Engineer: The target is an anti-sigma factor antagonist from Phycisphaerae, and the binder is a nanobody, numbered sequentially along its chain.

Target sequence: MNDRTPLKVTTSDHDGARVLHPQGEIGYQEAPEFRTFVRAAFDAKPRAVVVDLGGVAYMGTPGVATLVEGLQISKRVGIPLVVAAMNDRVRAIFEIARLHTVFKIAASVDEAVKP

Starting nanobody: QVQLVESGGGLVQAGGSLRLSCAASESIRGLIAVGWFRQAPGPEREFVATIMWSDGDTYYRNSVKGRFTISRDNAKNTVYLQMNNMKPEDTAVYYCAALGVDEDRGYLLKVYWGQGTQVTVSS

In silico complex, binder last:
């Protein structure tokens, strides 16, 4: 397991929006912890949930699946989910997998938190 | 090492057709989807079309819908882009891209890119 970057997730609030800041990689080992943060963000019943992918260097299938589960929660509880600040590598994954057609995407966290 | 090879590019008159092919040198582990991107003179490569490997579902950039068709040959690990009613704005280098598991870091995803093939549409 060479050069793995451990996942660290922090949260912040901005005008009633809850922002998640995962840092590192979101692969098989990291996804369960990330899922916990996503669910907790929706449980707080914010105006919106924002996932800041600016610190996410690499993503695996379980990381993508966790975001899709977040979208399902978003639709069920009526709280918007926005994915923000993807690097080119993660953005290419989203585009090939057609996720850009189903997620709300913002270029920056500042844009994502706007009402 | 997986290599994607595009073919079928060239010069075509406006209103004409071209068919691009993308072949992989070997199977891509955990293949999820294959798509086409293009880059005209300018800074950004843009999405054109994708096909999901599990169910064959397809998605297109709005400006090519109804004119371009992405398809695959299950037996050959080959993906095609049929481009009909071509327009000068379709002129670009077209890149094949495949989303699969990173061979070196199997817990991550990787996009495998081809070298590109030039498509030029004259008016």

All structures and binding effects discussed here are computed predictions; none has been measured.

The first candidate carries R105G, in CDR3. How does it compare with the starting design, our first baseline?

Analyst: R105G is predicted to be strongly harmful, so the baseline stays. Arg105 forms a salt bridge with the target's Glu25. Glycine has no side chain to replace it, and the model no longer places the complex with confidence. Losing that charge pair is a likely reason.

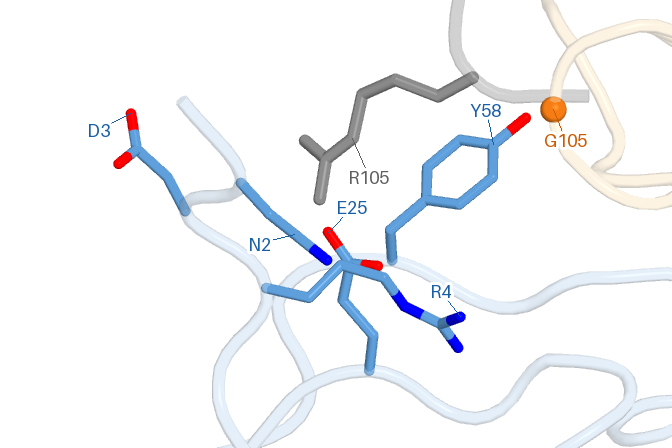
Close-up of R105G, with the old side chain in gray, the new one in orange and target residues, including Arg4, Glu25 and Tyr58, in blue. Dashes in these pictures mark polar contacts in a single prediction; the text goes by what most predictions agree on, which may be fewer bonds.

Engineer: Next is D57S, in CDR2. What does this replacement do?

Analyst: It is predicted to be helpful, and it becomes the baseline. Asp57 makes only a marginal contact with the target's Arg98, and Ser57 makes no lasting contact at all. The contacts don't explain the gain, especially as an acid beside an arginine would normally look favorable.

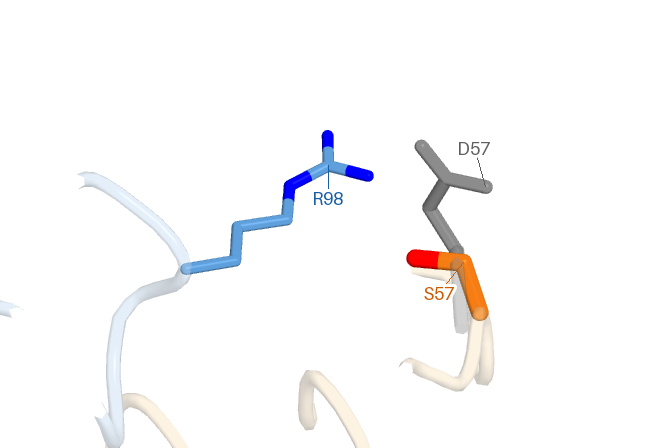
Close-up of D57S beside the target's Arg98.

Engineer: On that new baseline, L108R puts a charge into CDR3. Is the effect positive or negative?

Analyst: The predicted effect is positive, and L108R is carried forward. Leu108 rests against the target's Tyr58 and Met59. Arg108 keeps Tyr58, adds salt bridges with Asp3 and Glu25, and hydrogen-bonds to the backbone of Asp3. Nearby, Arg105 gives up its own bridge to Glu25, while Tyr107 gains backbone pairing with Thr61. A positive side chain facing two acids plausibly accounts for the improvement.

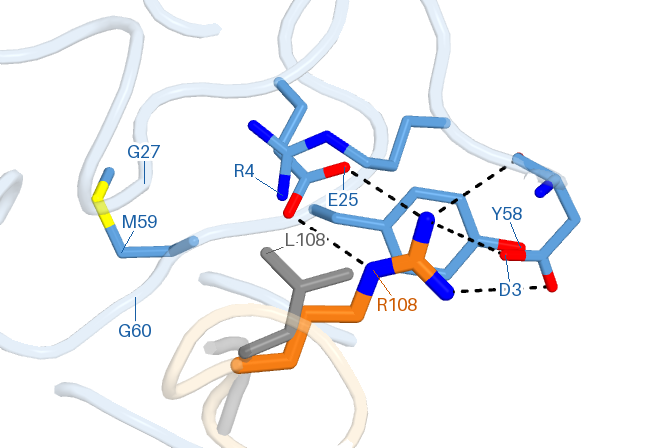
Close-up of L108R with target residues including Asp3, Glu25, Tyr58 and Met59.

Engineer: The next candidate combines three replacements: G35R in CDR1, and Y107R and L109W in CDR3. How does the set fare?

Analyst: Together they are predicted to destabilize the complex severely, so the baseline is unchanged. Before the edits, Gly35 lies at the edge of contact with the target's Ile96, Tyr107 pairs through its backbone with Thr61, and Leu109 pairs with Met59 and sits among Met59, Gly60, Thr61 and Ile93. Afterwards there is no reliable placement to inspect. With three changes at once, the blame can't be assigned.

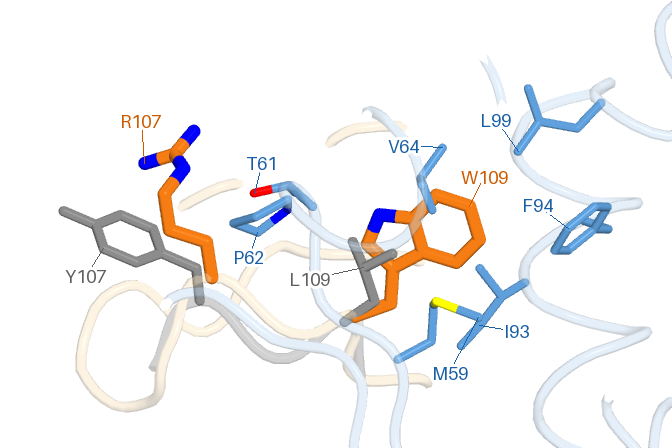
Close-up of L109W and Y107R laid onto the earlier design's pose, with target residues including Met59, Thr61, Val64 and Ile93.

Engineer: Then take L109W by itself. Does it hold up?

Analyst: No, it is predicted to be harmful, though less so than the triple. Trp109 still covers the target's Gly60, Thr61 and Ile93, and it adds contact with Val64 and a hydrogen bond to Thr61. But the backbone pairing with Met59 gives way to a backbone hydrogen bond to Tyr58, and neighboring Arg108 no longer rests on Glu25. Tryptophan's bulk may disturb the loop more than its extra contacts repay. The baseline stays.

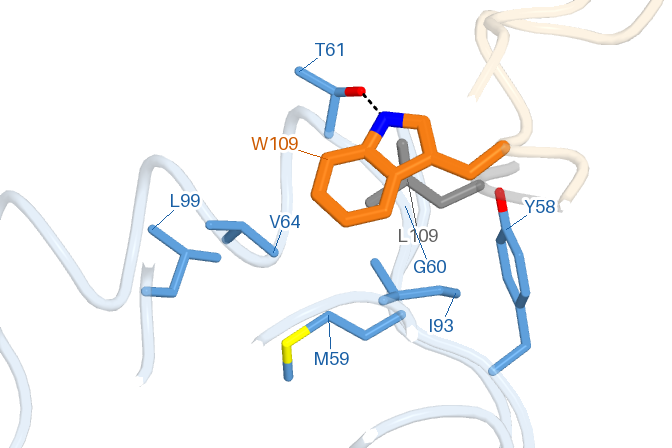
Close-up of L109W with target residues including Tyr58, Met59, Thr61, Val64 and Ile93.

Engineer: L99I, also in CDR3, swaps one greasy side chain for another of the same size. Is it harmless?

Analyst: Far from it: L99I is predicted to be strongly harmful and is dropped. Leu99 nestles against the target's Ile93, Ile96 and Ala97. Isoleucine is just as hydrophobic but branches closer to the backbone, so shape may matter here. That is tentative, because the model offers no dependable pose to check.

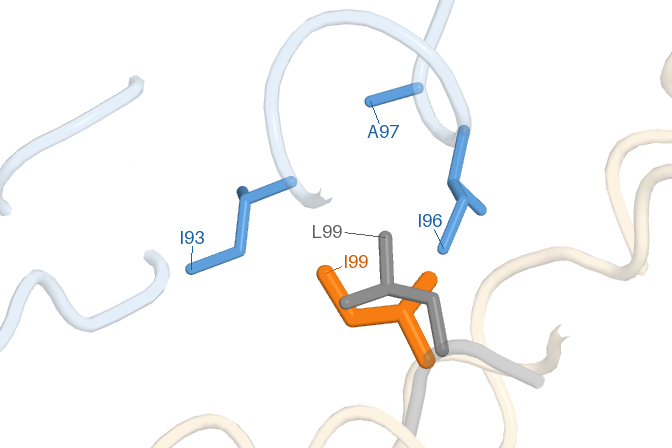
Close-up of L99I with the target's Ile93, Ile96 and Ala97.

Engineer: R108K keeps the positive charge at position 108. Is that enough?

Analyst: Apparently not. The replacement is predicted to destabilize the complex by a wide margin, and the baseline keeps Arg108. That arginine bridges the target's Asp3 and Glu25 and also lies against Tyr58. Lysine carries the same charge on a narrower end group, which may not sustain all those contacts, but its placement is too uncertain to tell.

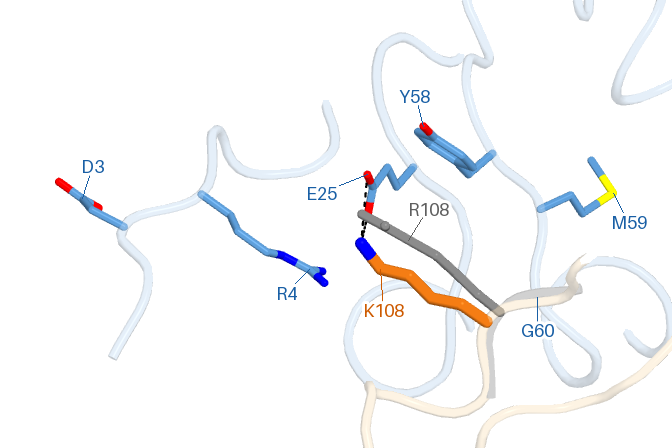
Close-up of R108K with target residues including Asp3, Glu25 and Tyr58.

Engineer: Now a CDR3 set: R105D, R108A and V111A. What is the combined effect?

Analyst: The predicted effect is negative, and large, so none of the three is kept. In the baseline, Arg105 bridges the target's Asp3, Arg108 bridges Asp3 and Glu25, and Val111 touches Ile93 and Ile96. The set removes two positive charges and adds a negative one near target acids, so repulsion is a plausible contributor. No individual share can be separated, and the new pose is unreliable.

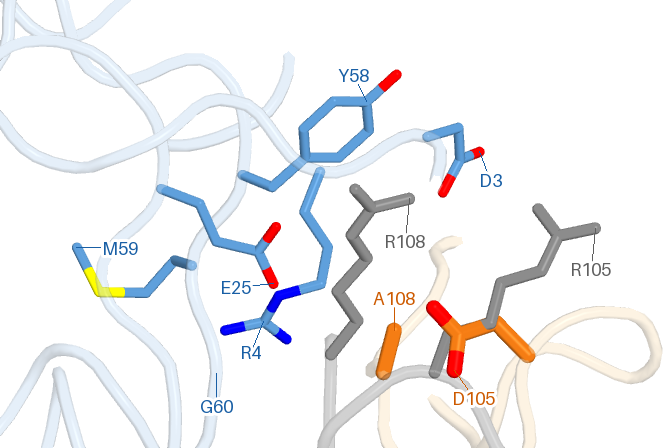
Close-up of R108A and R105D laid onto the earlier design's pose, with target residues including Asp3, Glu25 and Tyr58.

Engineer: Back to position 109, this time with a charge: L109R. How does the candidate compare?

Analyst: L109R is predicted to be strongly harmful, and the baseline stands. Leu109 occupies a largely nonpolar spot by the target's Met59, Gly60, Thr61 and Ile93. Arginine would bring a charge there with no acid among those neighbors, a likely penalty. The model can't settle on a binding arrangement.

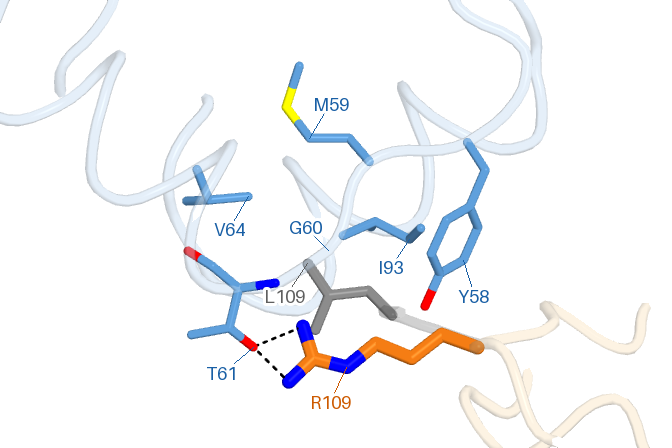
Close-up of L109R with target residues including Met59, Gly60, Thr61 and Ile93.

Engineer: In CDR2, what does T50P do?

Analyst: It is predicted to destabilize the complex badly, so threonine remains. Thr50's side chain hydrogen-bonds to the backbone of the target's Ile96 and also touches that residue. Proline's side chain can't form such a bond, which probably contributes to the loss. Again, confidence in the pose disappears.

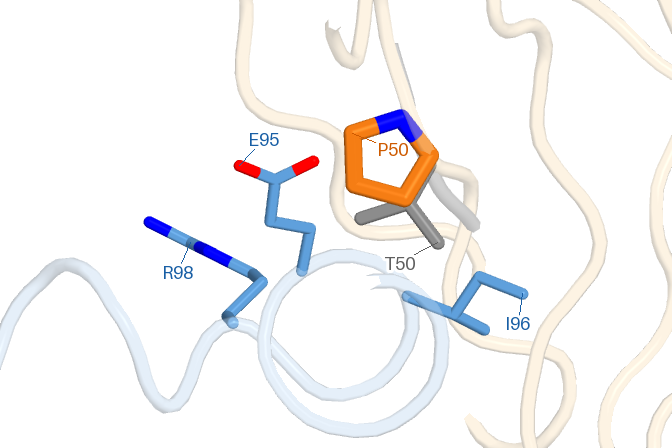
Close-up of T50P with the target's Glu95, Ile96 and Arg98.

Engineer: L109T tries a smaller side chain at 109. Does that work better than the larger ones?

Analyst: No. L109T is predicted to be strongly harmful, and the baseline is unchanged. Threonine is shorter and more polar than leucine, so it likely fills less of the space beside the target's Met59 and Ile93. With no trustworthy pose, the actual losses can't be listed.

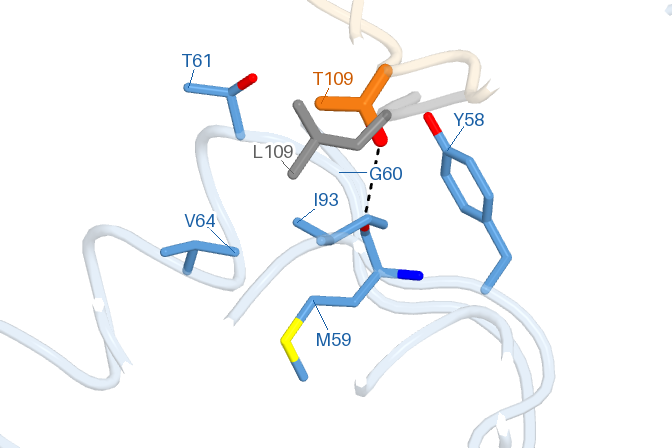
Close-up of L109T with target residues including Met59, Gly60, Thr61 and Ile93.

Engineer: Another triple: M52R in CDR2, with Y107G and R108L in CDR3. The last returns position 108 to its starting leucine. What happens?

Analyst: The set is predicted to be helpful, and all three replacements join the baseline. Met52 had touched the target's Ala97 and Arg98; Arg52 instead sits near Arg98 with the same charge, normally a liability. Gly107 keeps the backbone pairing with Thr61, so the tyrosine side chain isn't needed for it. Leu108 gives up the bonds to Asp3 and Glu25 but still lies against Glu25 and Tyr58. Elsewhere, Ser57 gains a hydrogen bond to Arg98, and Tyr59 reaches His100. Those gains may help, but the credit can't be divided.

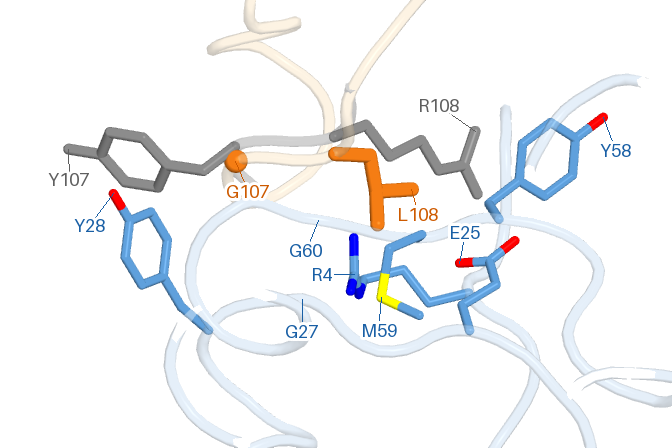
Close-up of R108L and Y107G with target residues including Glu25, Tyr28, Tyr58 and Met59.

Engineer: On this baseline, G35F puts a large aromatic ring in CDR1. Is there room?

Analyst: Probably not: G35F is predicted to be strongly harmful, and glycine stays. Gly35 only grazes the target's Ile96, and a bulky ring there may crowd the interface. The resulting pose is too uncertain to confirm a clash.

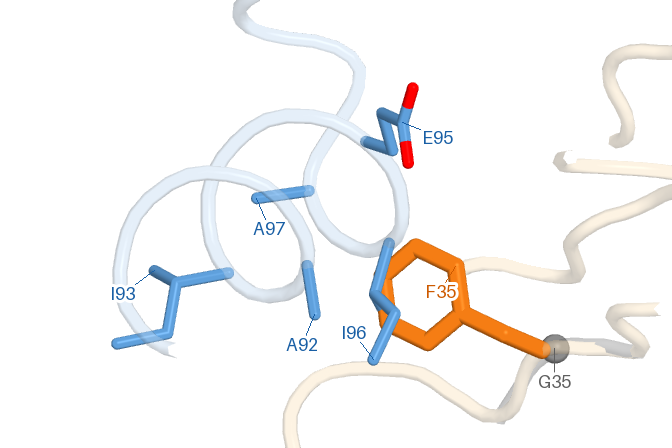
Close-up of G35F laid onto the earlier design's pose, with target residues including Ala92, Ile93, Glu95 and Ile96.

Engineer: Next come S57A in CDR2 and R105Q and G107I in CDR3, together. How do they score against the baseline?

Analyst: Much worse; the combination is predicted to be harmful and is rejected. Ser57 had a hydrogen bond to the target's Arg98, Arg105 a salt bridge with Glu25, and Gly107 its backbone pairing with Thr61. Alanine can't make the first bond through its side chain, and neutral glutamine can't make the salt bridge. Either loss could matter, but the three edits aren't separated and no firm pose emerges.

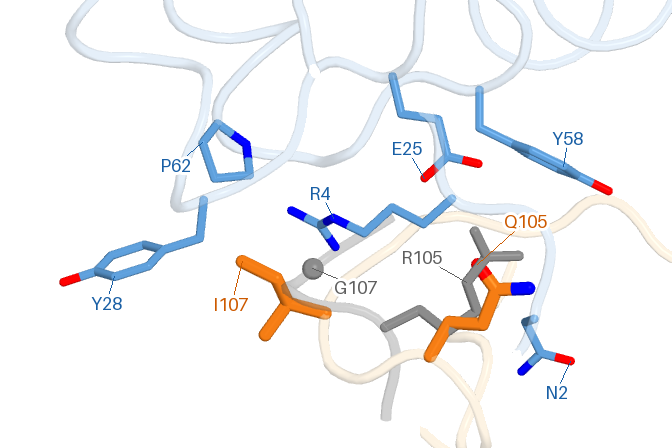
Close-up of G107I and R105Q with target residues including Arg4, Glu25, Tyr28 and Tyr58.

Engineer: S57Y changes position 57 alone. Does a larger side chain find a partner?

Analyst: It doesn't, and S57Y is predicted to be strongly harmful. Tyr57 settles on no target residue, and Ser57's hydrogen bond to Arg98 is gone. Around it, Thr50 loses its packing against Ile96 and Tyr59 its contact with His100. Phe47 picks up Arg98, and Arg52 moves out of that residue's reach, but neither offsets the damage. Tyrosine's size may be what disturbs its neighbors. Ser57 stays in the baseline.

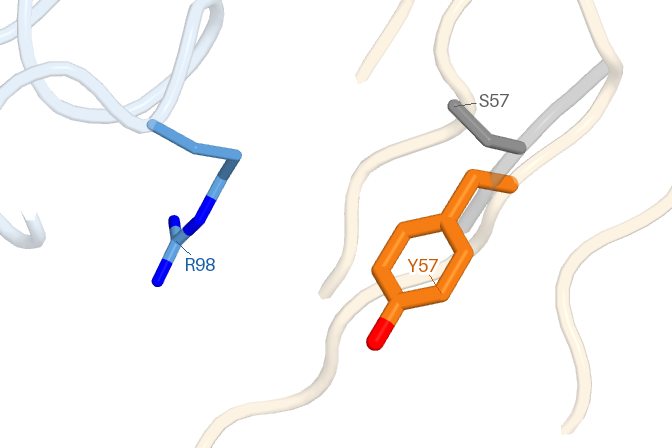
Close-up of S57Y beside the target's Arg98.

Engineer: S54I is also in CDR2. What does it change?

Analyst: A great deal, by prediction: the replacement is strongly harmful and is not adopted. Yet Ser54 has no lasting contact with the target, and the isoleucine version has no dependable pose. The contacts therefore leave this result unexplained.

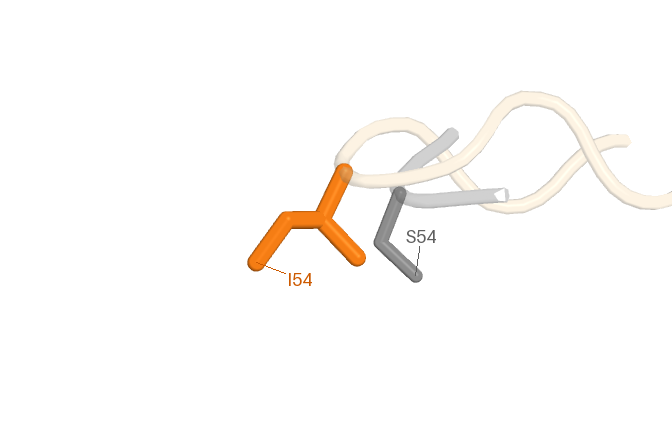
Close-up of S54I, with no target residue close enough to be drawn.

Engineer: The next candidate joins S57T and Y59F in CDR2 with G106I in CDR3. Is the predicted effect positive or negative?

Analyst: Negative, and large, so the baseline holds. Thr57 loses serine's hydrogen bond to the target's Arg98. Phe59 still covers Arg98 but not His100 or Thr101. Ile106 trades backbone pairing with Tyr28 for a backbone hydrogen bond to Arg4. A few contacts appear, such as Leu108 on Met59, but they don't compensate. The lost polar contacts may contribute, though no single edit can be blamed.

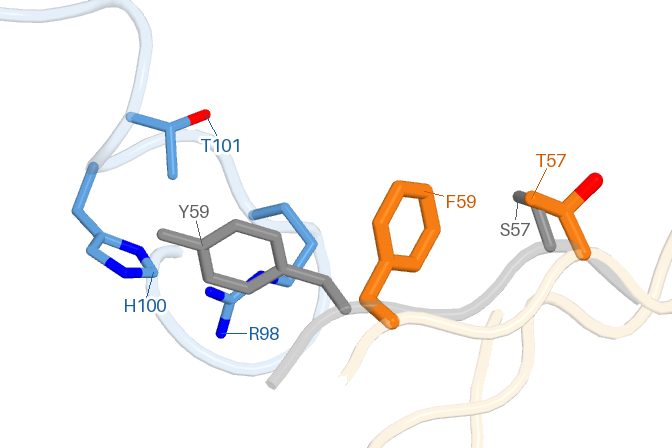
Close-up of Y59F and S57T with the target's Arg98, His100 and Thr101.

Engineer: A33G, in CDR1, trims a small side chain to none. What is its effect?

Analyst: A33G is predicted to stabilize the complex, and it enters the baseline. That is surprising from the contacts: Ala33 had packed against the target's Ile96, which Gly33 only just reaches. Leu99 also lets go of Ala97, and Val111 of Ile96. Nothing listed explains the improvement.

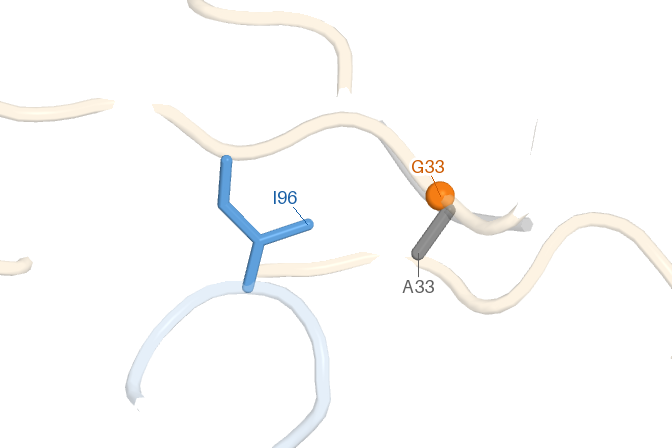
Close-up of A33G beside the target's Ile96.

Engineer: With all the candidates compared, which design is best, and how far is it from the start?

Analyst: The baseline with A33G is the overall best, predicted to be far better than the start, with a confidently modelled interface. It differs by A33G, M52R, D57S and Y107G; position 108 is leucine again.

Final nanobody: QVQLVESGGGLVQAGGSLRLSCAASESIRGLIGVGWFRQAPGPEREFVATIRWSDGSTYYRNSVKGRFTISRDNAKNTVYLQMNNMKPEDTAVYYCAALGVDEDRGGLLKVYWGQGTQVTVSS

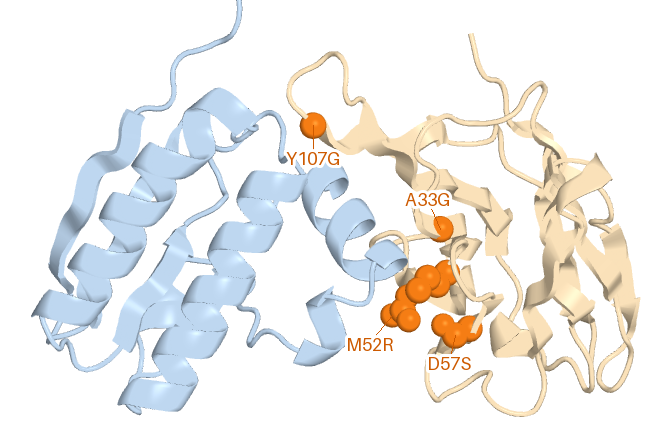
The whole final complex, with the target in pale blue, the binder in pale orange and the side chains that differ from the start as orange spheres.

Engineer: So what does this target want from a binder?

Analyst: The predictions favor a snug hydrophobic core. Leu109 belongs beside the target's Met59, Gly60, Thr61 and Ile93: tryptophan, arginine and threonine are all predicted to be worse there. Leu99 belongs against Ile93 and Ile96, where even isoleucine fares badly. Phe37 adds cover over Ala92, Glu95 and Ile96.

Around that core, small polar side chains do precise work. Thr50 holds the backbone of Ile96, and proline is a poor substitute. Ser57 bonds to Arg98; tyrosine fails there, while alanine and threonine failed only in company. Tyr59 covers Arg98, His100 and Thr101, with phenylalanine tested only in a failing set.

In CDR3, Gly106 and Gly107 pair through their backbones with Tyr28 and Thr61. Isoleucine at either position appeared only in failing sets, so caution is reasonable but not proof. Position 108 accepts leucine or arginine, but not lysine. Arg105 is worth keeping: glycine was strongly harmful in the starting design, although the final model shows no notable contact for it.

Avoid bulk at Gly35, and leave Ser54 alone, even though its contacts don't say why. Gly33 is favored over alanine, also without a clear reason. Arg52 came in with a helpful set, so its own value near the like-charged Arg98 remains open.